Interviewer: The target is cell division protein ZapA from unclassified Bdellovibrionales: MREMTVPRSAGYPKPKANSAEIKLLGQRIALKCSESDPELVDETVQLVSMLLRNAELRSKGVAAHQIAILALLDLAGEYVKAKRRTTAYKRQMDQKSQELLKLFEAET

The starting minibinder is: NNNEEDEFDEMFERLMRFPMKILLKILIKLMSGGDDDEDVEEVDENESLDDVEEAVEKIMSKNSGSSEVRIYSKALRKIMRIIREAQ

Computed backbone of the complex, before any changes:
């Protein structure tokens, strides 16, 4: 029986007290988070990484800064939903996201 | 209403706006043309989101000669307008 088949890392970044690493299109971006609760920092980094990955999967052949803008738009949509919780704002966010994708596609 | 907005604003600053600061700092790094992977962007939890947004706007404005930068500046302004309108 091989012991080497049992321990395998999950492939997620390990939490660090005041630093974080985010991947975008294979590029590593290092961040230093001052005076932050380490648990809050870790949760926030996981959220940002998920938003960037979702935007990356939704995009075809766009640049890294374009993916970051799409992730920002997704997060802005969540902010609007949390603050106002209105169907009108949710519909507006979906419409603006489609406008941004058209702009990026027209640019390429 | 004011009491609910005050509690929401406190929660938003700690839970919702911090991810926005990180994404804006990433955008600053990507747009600044930093080639050194060892450069570390510092995210200060006490830094105002408005200050980070202004820094991104300045970078976009300095590079406004490119059609790509003009489109990105418009998209960023739309995003910031959406966030401000939800307040």
């Amino acid at each position: 029986m091989r012991e080497m088949t049992v321990p395998r890392s999950a492939g997620y970044p390990k939490p660090k007290a005041n630093s974080a690493e985010i991947k975008l299109l294979g590029q590593r971006i290092a961040l230093k988070c001052s005076e932050s609760d380490p648990e809050l920092v870790d949760e926030t980094v996981q959220l940002v990484s998920m938003l960037l990955r979702n935007a990356e999967l939704r995009s075809k052949g766009v640049a890294a800064h374009q993916i970051a803008i799409l992730a920002l738009l997704d997060l802005a949509g969540e902010y609007v939903k949390a603050k106002r919780r209105t169907t009108a704002y949710k519909r507006q966010m979906d419409q603006k996201s489609q406008e941004l994708l058209k702009l990026f596609e027209a640019e390429t | 209403n004011n009491n609910e907005e005050d509690e929401f604003d406190e929660m938003f600053e700690r839970l919702m706006r911090f991810p926005m600061k990180i994404l804006l700092k990433i955008l600053i790094k990507l747009m600044s043309g930093g080639d050194d992977d060892e450069d570390v962007e510092e995210v200060d939890e006490n830094e105002s989101l408005d200050d980070v947004e202004e820094a991104v706007e300045k970078i976009m404005s300095k590079n406004s000669g490119s059609s790509e930068v003009r489109i990105y500046s418009k998209a960023l302004r739309k995003i910031m307008r959406i966030i401000r309108e939800a307040q």

Designer: All structures and binding effects here are computed rather than measured.

Interviewer: What happens with the binder replacements L23F and A86L?

Designer: Predicted binding is reduced. In helix 1, Leu23 sits against target Val48, Leu52, Ala71 and Leu72, and phenylalanine also reaches Leu51 and Leu75. In helix 3, Leu86 keeps target Tyr79 but trades Val80 for Lys83. Either larger side chain may fit less well, so the starting sequence remains the working design.

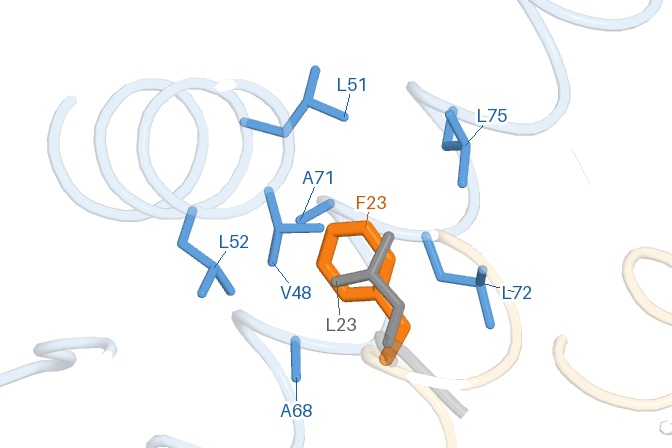
L23F, with the old side chain in gray, the new one in orange, and target residues including Val48, Leu52 and Leu72 in blue. Dashes in these pictures mark polar contacts in a single prediction; the text counts only contacts that most of the models share.

Interviewer: And L23E with L30H?

Designer: This design comes out behind in the prediction. Glu23 loses target Val48 and Leu52, and burying a charge in that nonpolar patch is probably costly. His30 keeps leucine's contacts with target Ala64 and His65 and adds a hydrogen bond to the Leu25 backbone, but its own effect cannot be separated.

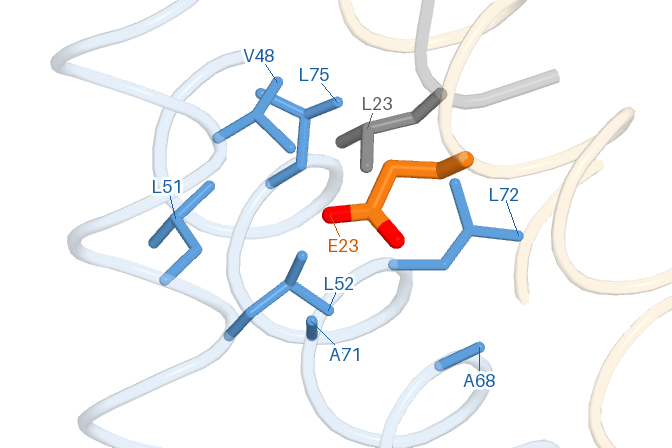
L23E among target Val48, Leu52, Ala71 and Leu72.

Interviewer: What about E68D, in helix 3?

Designer: Predicted affinity falls. Glu68 makes a backbone hydrogen bond to target Glu107, whereas Asp68 only grazes target Gln66. The charge is the same, but aspartate is less suited to helices and may shift the local backbone.

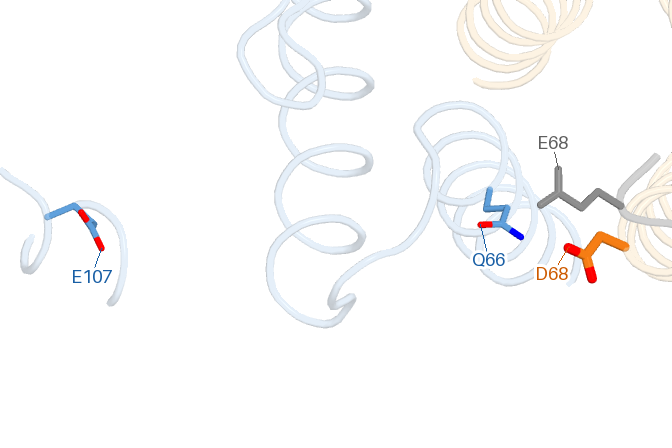
E68D with target Gln66 and Glu107.

Interviewer: How does F8E fare?

Designer: It is predicted to be deleterious. Phe8, in helix 1, rests against target Ala82 and Lys83, while glutamate finds no lasting partner. A nearby lysine does not guarantee a salt bridge to make up for lost packing.

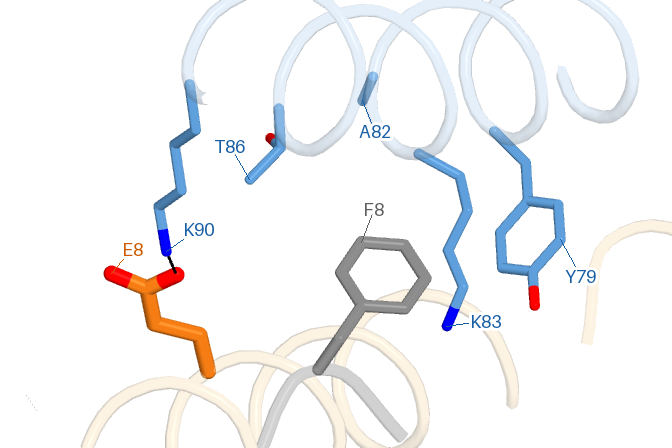
F8E near target Tyr79, Ala82 and Lys83.

Interviewer: What do E45L and I71M do together?

Designer: They give a poorer predicted binder. Loop residue Glu45 lies against target Glu35, which leucine hardly reaches. In helix 3, Met71 loses the contacts isoleucine has with target Leu103 and Glu107. Either loss could be responsible.

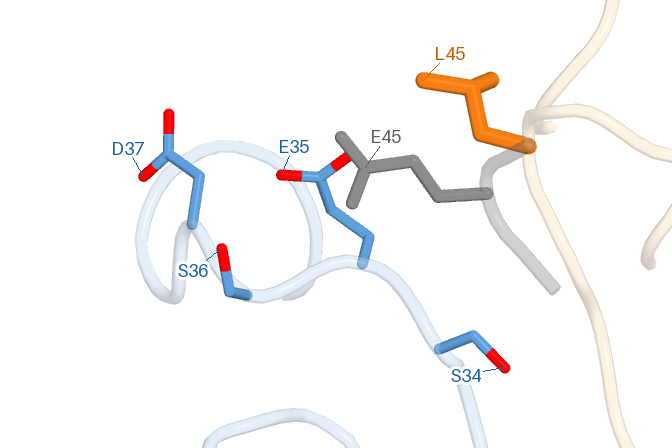
E45L beside target Ser34, Glu35, Ser36 and Asp37.

Interviewer: And A86W on its own?

Designer: Predicted binding is reduced. Alanine touches target Tyr79 and Val80, while tryptophan keeps Val80 and exchanges Tyr79 for Tyr89. This suggests that a small side chain fits best here, consistent with the earlier design containing Leu86.

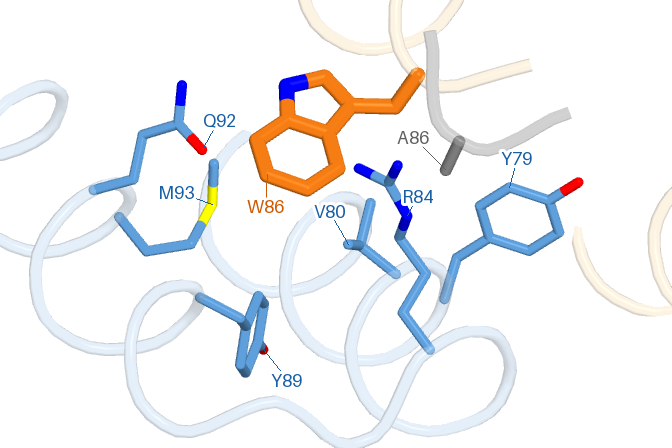
A86W with target Tyr79, Val80 and Tyr89.

Interviewer: What comes of V40Y with I79M?

Designer: Predicted affinity falls. Loop residue Val40 contacts target Ala30, Leu31 and Lys32, and tyrosine loses Leu31. In helix 3, Met79 keeps target Leu72 and Leu73 and adds Ala76. Tyrosine's bulk or methionine's flexibility may outweigh that gain.

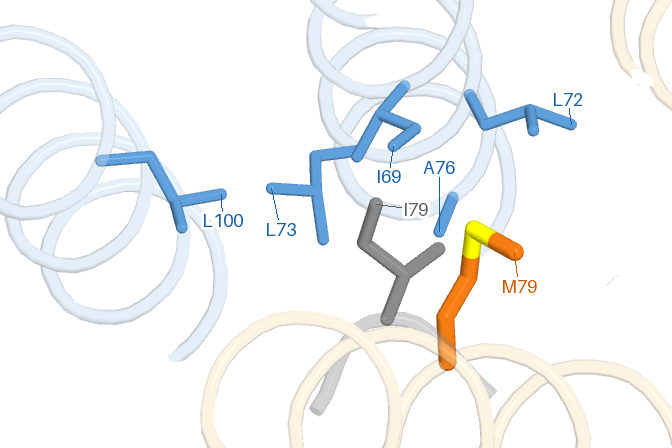
I79M facing target Leu72, Leu73 and Ala76.

Interviewer: What about S73A, in helix 3?

Designer: Predicted binding is greatly improved, and this becomes the working design. Neither serine nor alanine has a stable contact with the target, so direct contacts do not explain it. Alanine favors helices and may steady the binder's fold. Elsewhere, binder Phe18 moves from target Val41 to Leu31, and binder Ile26 from target Ile22 to Leu24.

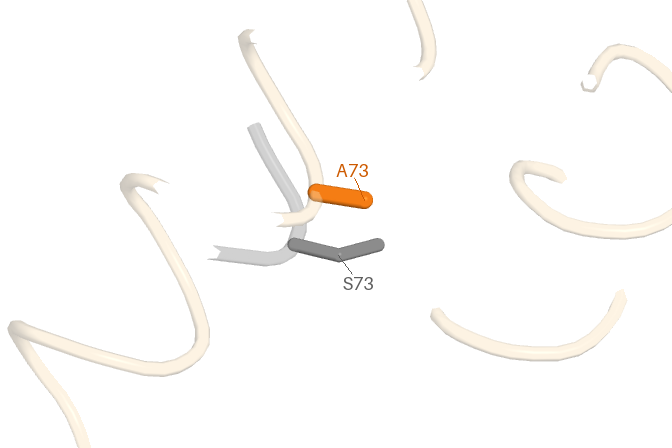
S73A, with no target residue near enough to be drawn.

Interviewer: How do M20F and A75I fare on that background?

Designer: They come out far behind in the prediction. In helix 1, Met20 touches target Leu75, and phenylalanine adds Leu72, Ala76 and Tyr79. In helix 3, Ala75 only brushes target Ile69, whereas isoleucine meets Leu100. Meanwhile, binder Phe18 and Ile22 both lose target Leu31, so the added bulk may disturb the fit along helix 1.

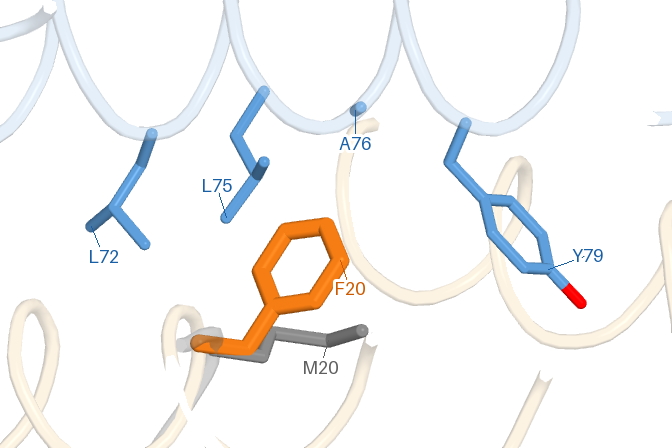
M20F, with the old binder laid onto the new pose, beside target Leu72, Leu75, Ala76 and Tyr79.

Interviewer: And P19A with L27I, both in helix 1?

Designer: Predicted affinity rises, and both join S73A in the working design. Ala19 keeps target Leu75 but gives up proline's contacts with Thr44 and Leu47, which binder Leu15 picks up along with target Glu43. Ile27 keeps target Ile69 and trades His65 for Ala68 and Leu72, more nonpolar neighbors. Removing proline may regularize the helix, but neither replacement can be credited alone.

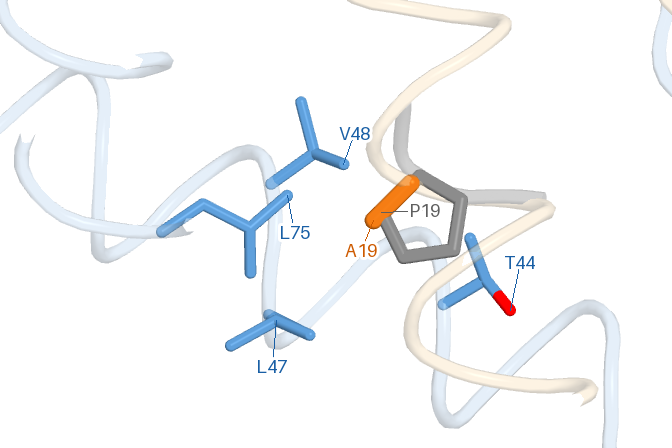
P19A with target Thr44, Leu47, Val48 and Leu75.

Interviewer: What happens with L24I and A86N?

Designer: The pair is predicted to be deleterious. In helix 1, Ile24 contacts target Leu72 just as leucine does. Asn86 keeps target Val80 and gains a hydrogen bond to Arg84, but loses Tyr79. That fits a preference for alanine at binder position 86, though Ile24 may contribute.

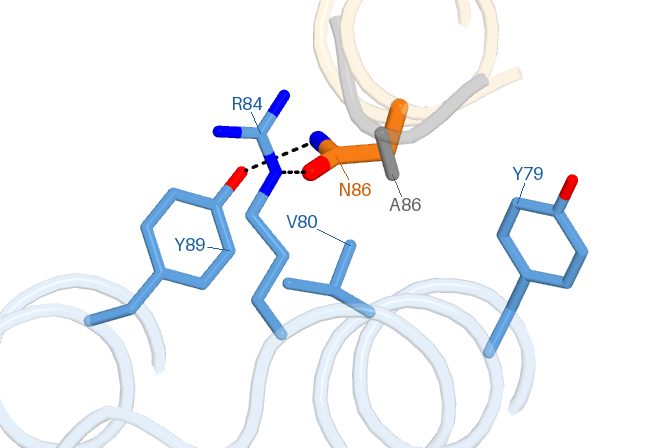
A86N, with the old binder laid onto the new pose, near target Tyr79, Val80 and Arg84.

Interviewer: What does M16L do?

Designer: Predicted binding is essentially unchanged, and the working design keeps methionine. Both side chains reach from helix 1 to target Leu75 and Tyr79, so either nonpolar residue seems adequate, despite some contact changes elsewhere.

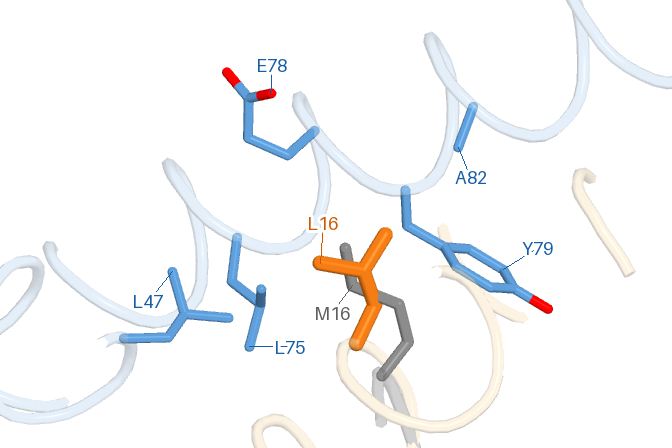
M16L with target Leu47, Leu75 and Tyr79.

Interviewer: And M20I with E41I?

Designer: Together they are predicted to be neutral, and neither is kept. Ile20 retains methionine's contacts, now target Leu75 and Tyr79. In the binder's strand, Ile41 adds target Gln27 while keeping Ile29 and the backbone hydrogen bonds to Arg28 and Ala30. Those bonds need no particular side chain, which may explain the tolerance.

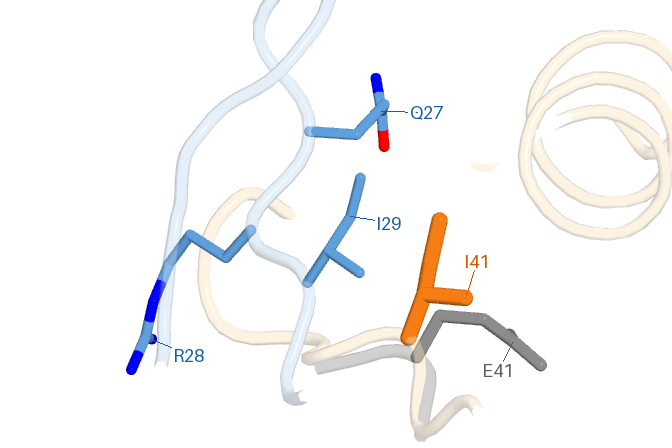
E41I alongside target Gln27, Arg28 and Ile29.

Interviewer: How about L15F with I79L?

Designer: Predicted affinity falls sharply. Phe15 meets the same target residues as leucine: Leu40, Glu43, Thr44 and Leu47. Leu79 adds target Ala76 to Leu72 and Leu73, while binder Ile27 loses target Leu72. These modest changes do not explain so large a drop, or show which replacement causes it.

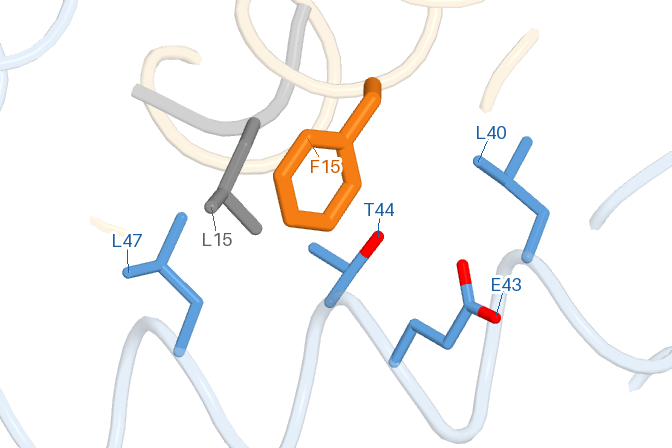
L15F against target Leu40, Glu43, Thr44 and Leu47.

Interviewer: What about N46D, in a loop?

Designer: It comes out about level in the prediction and is not carried forward. Asn46 only skims target Ser34, and aspartate has no persistent contact, so there is probably little for the new charge to affect.

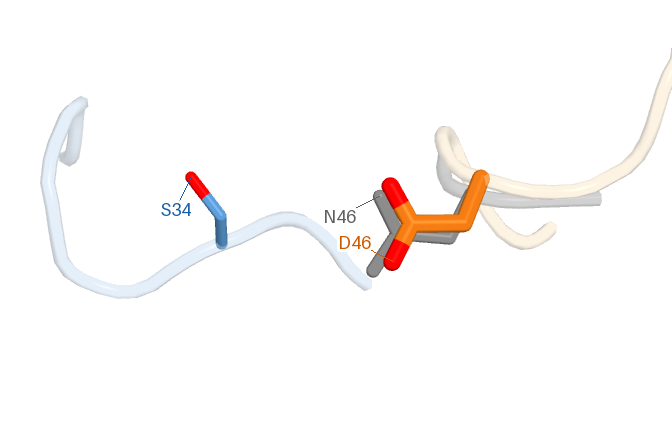
N46D near target Ser34.

Interviewer: And V40I?

Designer: Predicted binding is about the same, so valine stays. Val40 now lies against target Glu21, Arg28 and Ala30, and isoleucine keeps Arg28 and Ala30. Their similar branched shapes seem to serve equally well.

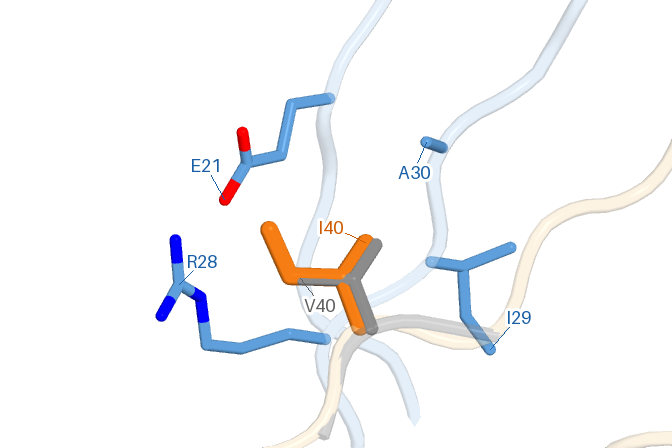
V40I with target Glu21, Arg28, Ile29 and Ala30.

Interviewer: Which design is best overall?

Designer: The one carrying S73A, P19A and L27I is a far better predicted binder than the start, with a confidently modelled interface. Its sequence is: NNNEEDEFDEMFERLMRFAMKILLKIIIKLMSGGDDDEDVEEVDENESLDDVEEAVEKIMSKNSGSSEVRIYAKALRKIMRIIREAQ

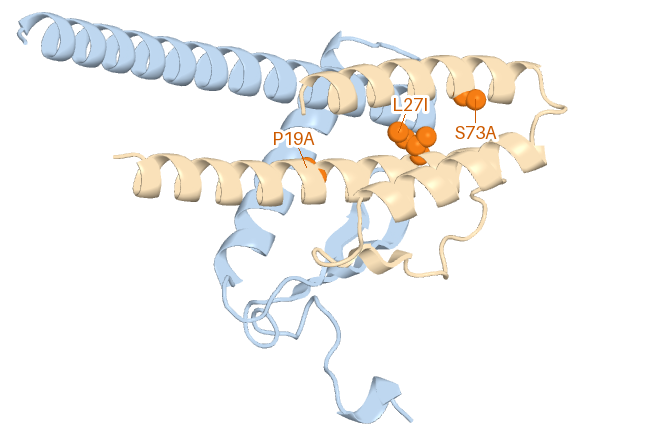
The whole final complex, with the target in pale blue, the binder in pale orange and the side chains that differ from the start as orange spheres.

Interviewer: What does this target want from a binder?

Designer: The predictions favor a long nonpolar face on helix 1. Binder Leu15 and Phe18 cover the area around target Leu40 and Thr44, while binder Leu23 and Ile27 fit the patch formed by target Val48, Leu52, Ile69 and Leu72. Binder positions 16 and 20 suit medium-sized nonpolar side chains against target Leu75 and Tyr79. Alanine at binder position 19 is favored in combination with Ile27.

Binder Glu41, Val43 and Glu45 pair through their backbones with the target strand from Arg28 to Lys32, and some side-chain variation is tolerated at binder positions 40 and 41. In helix 3, Tyr72 hydrogen bonds to target Gln66, and Ile79 rests on target Leu72 and Leu73. Alanine is favored at binder position 86, and at 73 even without a lasting target contact.

The predictions disfavor glutamate at binder position 8, aspartate at 68 and tryptophan at 86. With less certainty, because the replacements come in pairs, they also argue against charge at 23, phenylalanine at 15, 20 or 23, and exchanging Ile79 for leucine or methionine. On this surface, a side chain that touches more of the target often fails to improve predicted binding.